The nanobody studied here covers a largely helical surface on the RNA polymerase sigma-70 region 2 domain-containing protein from Bacteroidota. Aromatic and aliphatic side chains form one part of this surface, and a polar stretch rich in acidic residues lies beside them. All structures and binding effects described here are computed, and none has been measured.

Target sequence: MTISEYNSCVDSFSDGVYRFILKNLKDTEVAHDIVQESFLKLWIKRKEVDSSKGKSYLFTTAYHTMIDYIRKNSRSIFEVTP

Starting nanobody: QVQLAESGGGLVQAGGSLRLSCAASGRDFDFMAMGWFRQAPGKERDFVAGIIVEVGATYYADSVKGRFTITRDNYKNTLYLQMDSLKPEDTAVYYCKGRPAGYSGSDGNIVWGQGTLVTVSS

Predicted structure:
């Protein structure tokens, strides 16, 4: 995707991805961290992602990042429990 | 280490405008992404606006889209939030946030400012 297509994708789907993550995690700071990481990952991969797939890439990336966060915190919880 | 400092908060009437500034301390300004957040009394800190630094792509919470504009001046190492058509519900402490270069995942290298109070009177 082009720079112009990237900018449009970020602007168009930012709130949707944020609300999706926020609904599941209910932590505004973590939700935004996941959203921002998704945009950075899309930027790195922009030449490999077609503009028609930008939305699905962002939501899929945000979902996987959220799952990785949950797994990390579950392991941390177990490590703290006596 | 990089520190962030917000300024420009104050009291303003509904329908008015205000411009917030966020200065980064240090000669090397290497954030990959930055943003503005706000926290109203009794609420959680919520997202307002963000920018992907290398490309300059901006994005906004739907509640402020069309009224607020995030910009960055690399020359002055300063992030701005231009707030127009202000409403009483915009009353909050506004925070600047920066994600440094070399950040991987949610690992806690995020930099926050101390906040600046914006009060919008009806």
């Amino acid at each position: 995707m082009t720079i112009s297509e990237y900018n449009s994708c970020v602007d168009s789907f930012s709130d949707g991805v944020y609300r999706f993550i926020l609904k599941n995690l209910k932590d505004t700071e973590v939700a935004h961290d996941i959203v921002q990481e998704s945009f950075l990952k899309l930027w790195i991969k922009r030449k490999e992602v077609d503009s028609s797939k930008g939305k699905s890439y962002l939501f899929t990336t945000a979902y996987h990042t959220m799952i990785d966060y949950i797994r990390k915190n579950s392991r941390s919880i177990f490590e703290v429990t006596p | 280490q990089v520190q962030l400092a917000e300024s420009g908060g104050g009291l303003v009437q509904a329908g008015g405008s205000l411009r917030l500034s966020c200065a980064a301390s240090g000669r090397d300004f290497d954030f990959m992404a930055m943003g503005w957040f706000r926290q109203a009394p009794g609420k959680e800190r919520d997202f307002v606006a963000g920018i992907i630094v290398e490309v300059g792509a901006t994005y906004y919470a739907d509640s402020v889209k069309g009224r607020f504009t995030i910009t960055r001046d690399n020359y002055k190492n300063t992030l701005y939030l231009q707030m127009d058509s202000l409403k009483p519900e915009d009353t909050a402490v506004y925070y600047c946030k920066g994600r440094p270069a070399g950040y991987s995942g949610s690992d806690g290298n995020i930099v926050w400012g101390q906040g600046t109070l914006v009060t919008v009177s009806s």

Numbering runs sequentially along each chain and follows no antibody scheme. Each step mutates the nanobody and compares the result with the reference, the best design so far.

## Step 1: M32->V and I52->G

Binder M32 in CDR1 rests against target L40, and I52 in CDR2 against target F39 and L40. Replacing them with valine and glycine is predicted to destabilize the complex greatly, leaving no reliable binding pose. Glycine removes a whole side chain from a hydrophobic patch, a plausible cause, though the mutations are not tested separately.

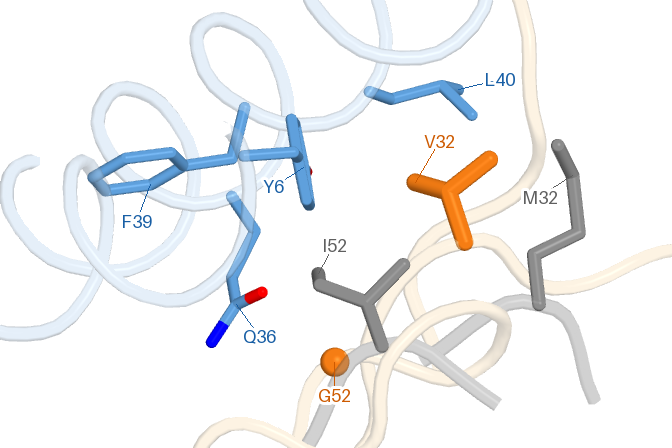
I52->G and M32->V beside target Y6, Q36, F39 and L40, with old side chains gray, new ones orange and target residues blue. Here and below, any dashes link polar atoms that lie close in one sampled model; the text counts only contacts that most of the models share.

## Step 2: K97->P and S106->D

In CDR3, K97 forms a hydrogen bond with target H32 and a salt bridge with target D33, while S106 has no lasting contact. The variant is predicted to bind far worse and cannot be placed with confidence. Both mutations make the loop less positive, which probably suits this acidic surface poorly, and proline may also distort the backbone.

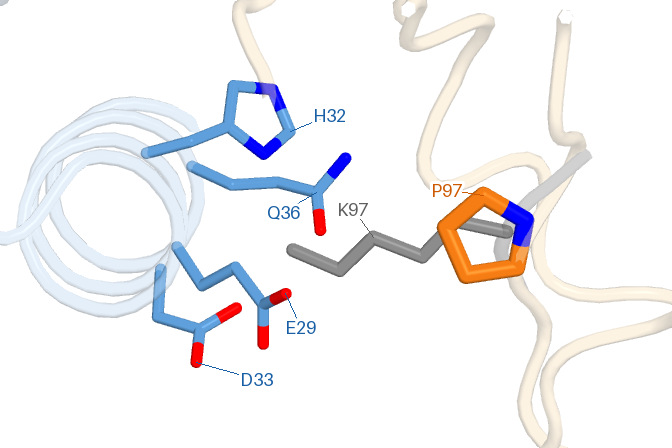
K97->P laid onto the reference pose, with target E29, H32, D33 and Q36.

## Step 3: Y59->D and D107->E

Y59 in CDR2 lies against target V10, S14 and F39 and hydrogen-bonds to target H32 and Q36. D107 in CDR3 makes no consistent contact. Predicted affinity decreases sharply, and the pose becomes uncertain. The likelier culprit is D59, which puts a small charged group where a ring covered nonpolar surface.

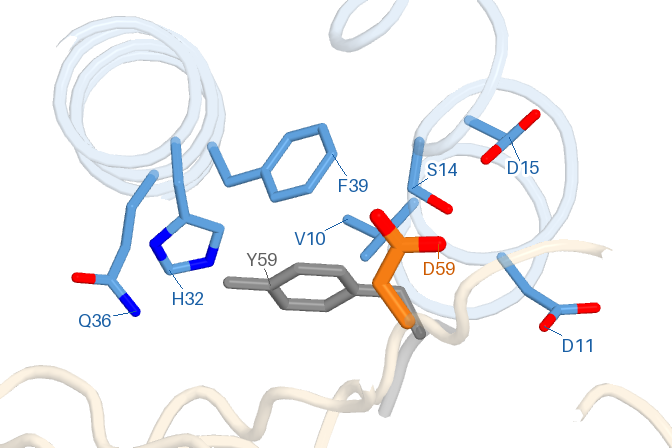
Y59->D laid onto the reference pose, with target V10, D11, S14, D15, H32, Q36 and F39.

## Step 4: E54->D and Y59->H

E54 in CDR2 leans on target W43 and hydrogen-bonds to it, while Y59 spans the site around target V10 and F39. The pair is far inferior by the score, with no dependable pose. Aspartate has less reach than glutamate, and histidine is smaller and more polar than tyrosine, so either site could suffer.

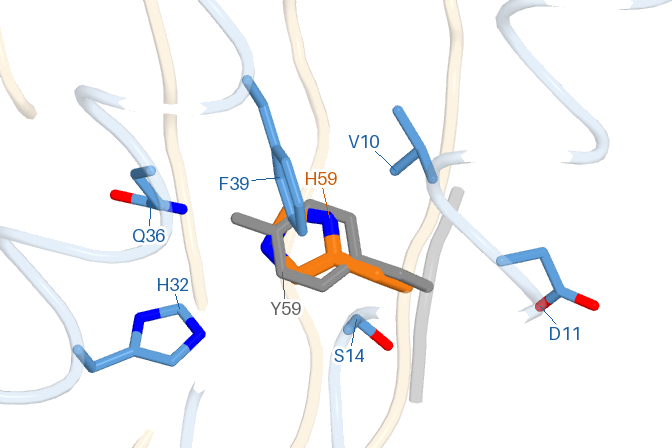
Y59->H with target V10, D11, S14, H32, Q36 and F39.

## Step 5: I52->V and T58->N

I52 sits against target F39 and L40, whereas T58, also in CDR2, only grazes target V10 and D11. The variant is predicted to bind much worse, and its placement is unresolved. Valine is just one carbon smaller than isoleucine, which suggests a tight fit here, although N58 may contribute to the loss.

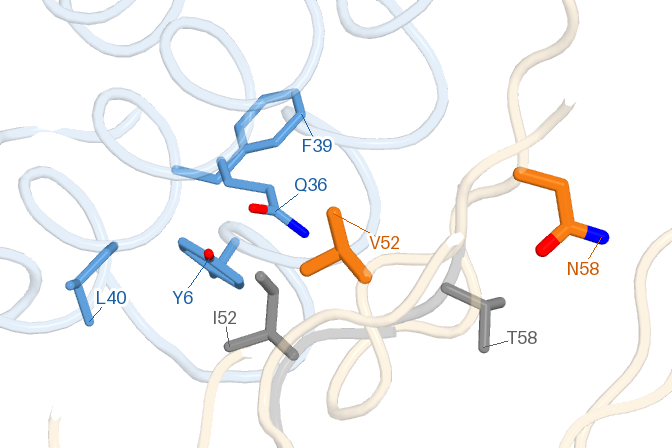
I52->V and T58->N, with target Y6, Q36, F39 and L40.

## Step 6: V55->L and Y59->P

V55 in CDR2 touches target Y6 and W43, and Y59 supplies both packing and hydrogen bonds. These mutations are predicted to destabilize the complex severely, and no trustworthy pose emerges. Proline removes the ring and may disrupt the strand, which obscures any effect of the larger leucine.

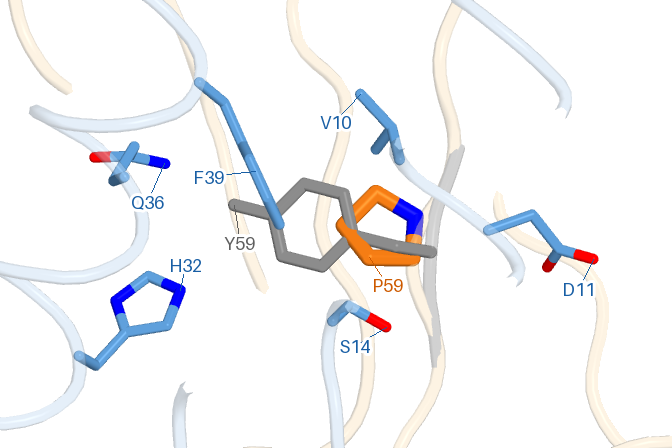
Y59->P laid onto the reference pose, with target V10, D11, S14, H32, Q36 and F39.

## Step 7: A33->H and A57->S

A33 in CDR1 contacts target Q36, and A57 in CDR2 contacts target Y6 and N7. Predicted affinity decreases. H33 hydrogen-bonds to target Q36 and E37, S57 to target N7, and the backbone of binder M34 to Q36. However, binder K97 loses its hydrogen bond to target H32, and binder R99 loses those to target Q36 and the D33 backbone. The new polar contacts seem to come at the expense of established ones.

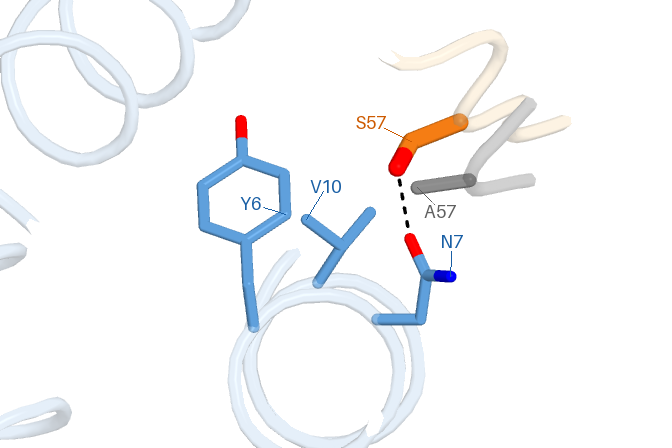
A57->S with target Y6, N7 and V10.

## Step 8: M32->K and I110->D

M32 meets target L40, and I110 in CDR3 just brushes target D33. The result is much inferior by the score and lacks a credible pose. Both mutations could plausibly hurt, since one brings a charge to a leucine and the other sets an acid near an acid.

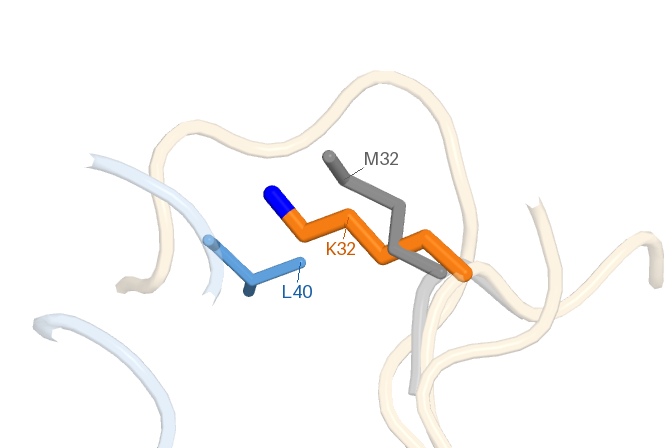
M32->K laid onto the reference pose, with target L40.

## Step 9: I52->M and A57->V

I52 contacts target F39 and L40, and A57 lies close against target Y6 and N7. Predicted affinity falls steeply, with no clear binding arrangement. Both replacements are hydrophobic, so shape may be the problem: methionine lacks isoleucine's branch, and valine needs more room than alanine.

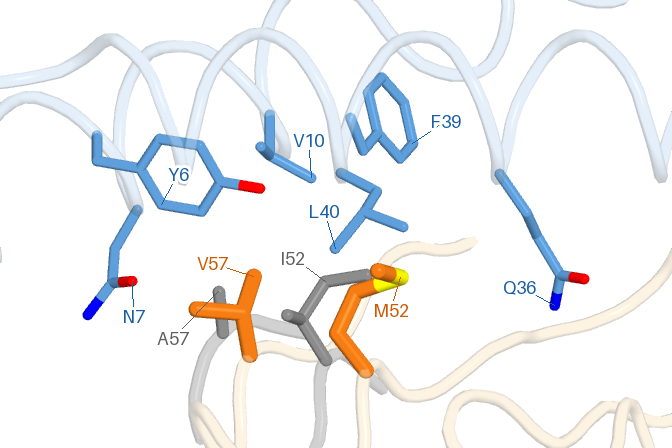
I52->M and A57->V with target Y6, N7, V10, Q36, F39 and L40.

## Step 10: I52->V and K97->T

These mutations alter the packing of I52 on target F39 and L40 and the bonds from K97 to target H32 and D33. The variant is predicted to bind far worse and finds no settled pose. Threonine cannot form the salt bridge, and valine has now appeared in two large losses, though never alone.

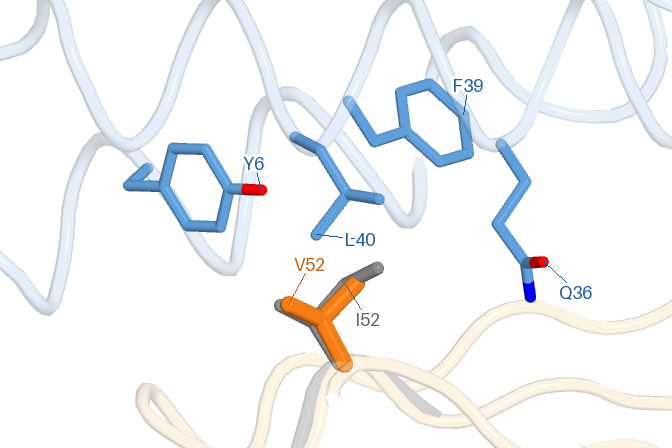
I52->V laid onto the reference pose, with target Y6, Q36, F39 and L40.

## Step 11: V55->A and S106->M

V55 lies against target Y6 and W43, while S106 has no regular partner. The pair is predicted to stabilize the complex, and this design becomes the reference, carrying both mutations forward.

A55 keeps valine's contacts, and M106 reaches target D33, I34 and T65. Binder A33, I52 and A57 gain packing on target L40, Y6 and V10, respectively. Binder D46 and F47 release target Y18, and Y59 loses its hydrogen bond to target H32. Methionine's added nonpolar contact is an attractive explanation, but the smaller alanine may also let CDR2 sit closer.

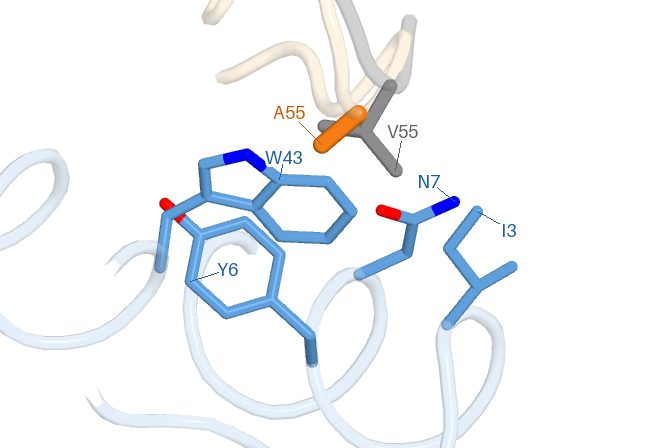
V55->A with target I3, Y6, N7 and W43.

## Step 12: M34->F and R99->K

M34 in CDR1 hardly reaches target Q36. R99 in CDR3 hydrogen-bonds to target Q36 and the D33 backbone, forms a salt bridge with E37 and rests on L40. Predicted affinity decreases greatly, and the pose is no longer reliable. Lysine keeps the charge but probably cannot reproduce arginine's spread of hydrogen bonds. The bulky phenylalanine could also disturb the nanobody's core.

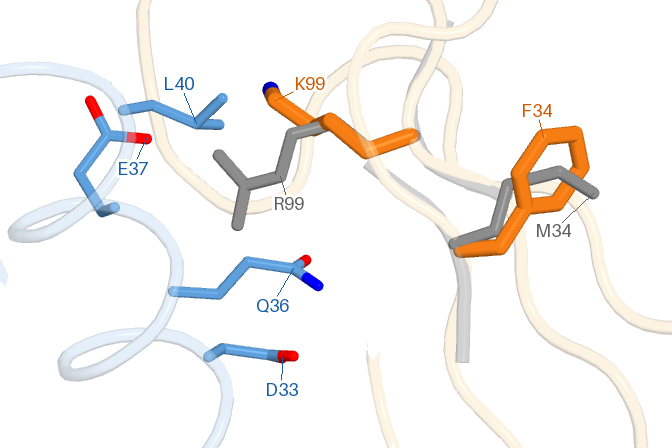
R99->K and M34->F laid onto the reference pose, with target D33, Q36, E37 and L40.

## Step 13: K97->R and R99->G

K97 pairs with target D33, and R99 engages target D33, Q36, E37 and L40. This variant is far inferior by the score, with its position on the target in doubt. An arginine at 97 apparently cannot make up for removing the one at 99.

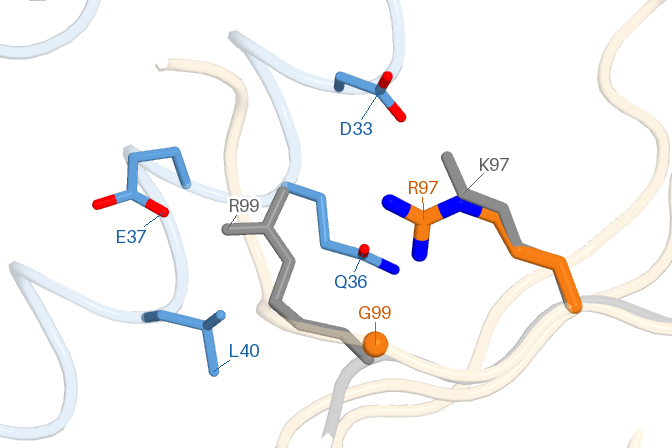
R99->G and K97->R laid onto the reference pose, with target D33, Q36, E37 and L40.

## Step 14: E54->P and D107->P

E54 packs and hydrogen-bonds with target W43, and D107 only skims target K72. The two prolines are predicted to destabilize the complex substantially. P54 still touches W43 and P107 meets target Y69, but the nanobody shifts. Despite new hydrogen bonds elsewhere, binder M32, A33 and I52 all lose target L40, which probably accounts for much of the decline.

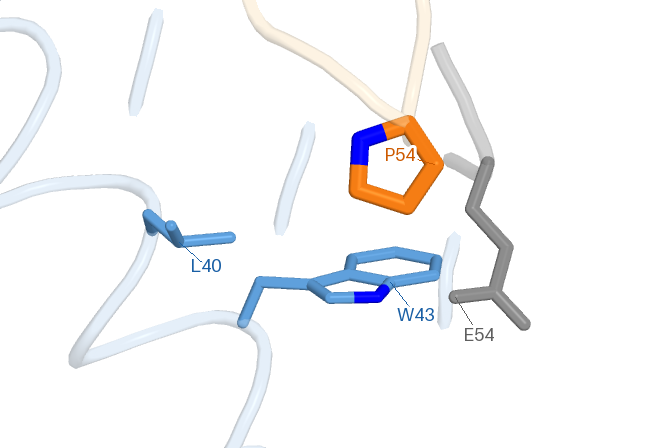
E54->P with target L40 and W43.

## Step 15: G50->S and Y59->F

G50 in CDR2 has no persistent contact, while Y59 covers target V10, S14 and F39 and hydrogen-bonds to Q36. Predicted affinity is essentially unchanged, so the reference stays. F59 keeps the packing and adds target V35, S50 hydrogen-bonds to Q36, and nearby nonpolar contacts reshuffle. The ring seems to matter more than its hydroxyl, although serine may be compensating for the lost bond.

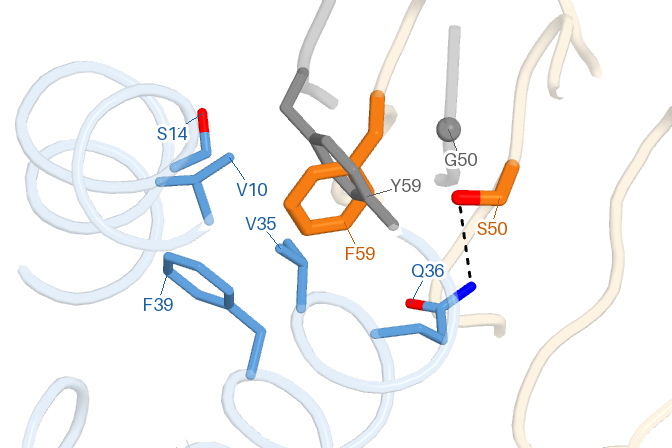
Y59->F and G50->S with target V10, S14, V35, Q36 and F39.

## Step 16: M32->V and A55->P

M32 contacts target L40, and A55 contacts target Y6 and W43. The variant is predicted to bind better and becomes the reference, with both mutations retained.

V32 still meets L40, while P55 keeps alanine's partners and adds target I3. Binder Y59 regains its hydrogen bond to target H32, and E54 loses its own to W43. Proline may help by extending the packing and stiffening the loop, though its effect is not isolated. The tolerance of V32 here also points to I52->G as the main problem in step 1.

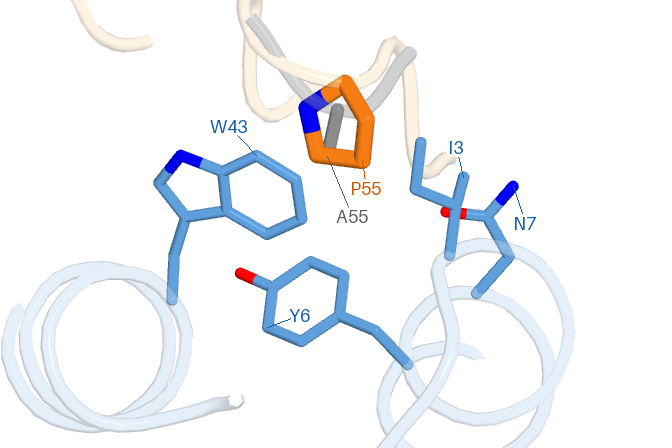
A55->P with target I3, Y6, N7 and W43.

## Step 17: A57->Q and Y59->L

A57 fits against target Y6, N7 and V10. Y59 contacts target V10, S14, H32 and F39 and hydrogen-bonds to H32 and Q36. Predicted affinity drops markedly, and no convincing pose remains. Glutamine may crowd alanine's small site, and leucine, though hydrophobic, lacks tyrosine's flat ring.

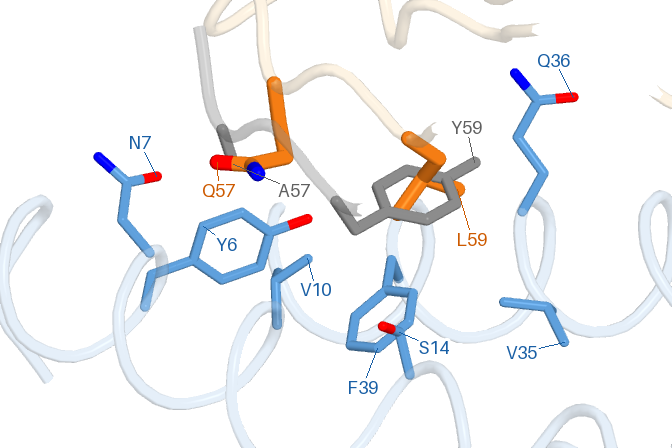
Y59->L and A57->Q with target Y6, N7, V10, S14, V35, Q36 and F39.

## The final design and what the target wants

The best design comes from step 16 and differs from the start by M32->V, V55->P and S106->M. It is predicted to bind far better than the starting nanobody, with a confidently modelled interface.

Final nanobody: QVQLAESGGGLVQAGGSLRLSCAASGRDFDFVAMGWFRQAPGKERDFVAGIIVEPGATYYADSVKGRFTITRDNYKNTLYLQMDSLKPEDTAVYYCKGRPAGYSGMDGNIVWGQGTLVTVSS

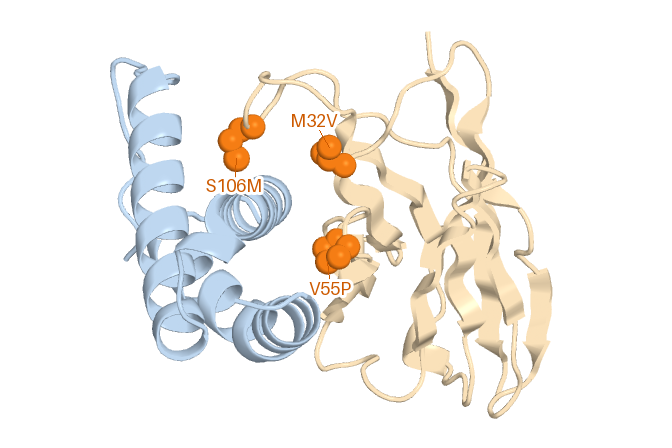
The whole final complex, with the target pale blue, the binder pale orange and side chains that differ from the start as orange spheres.

On the target's hydrophobic patch, the predictions favor closely fitting nonpolar side chains: binder V32 and I52 at target L40, compact P55 against target I3, Y6 and W43, and small A57 beside target Y6 and V10. Binder position 59 appears to need a six-membered aromatic ring, either tyrosine or, alongside S50, phenylalanine.

On the acidic stretch, they favor binder K97 and R99 facing target D33, Q36 and E37, with M106 extending the interface to target I34 and T65. The framework adds contacts that no step tests, including salt bridges from binder R45 to target E29 and from binder K65 to target D11.

The predictions argue against reshaping I52, enlarging A57, giving up the ring at 59, replacing K97 or R99, and bringing charge to the hydrophobic patch or more acid to CDR3. Because every mutation comes with a partner, these preferences remain inferences from pairs.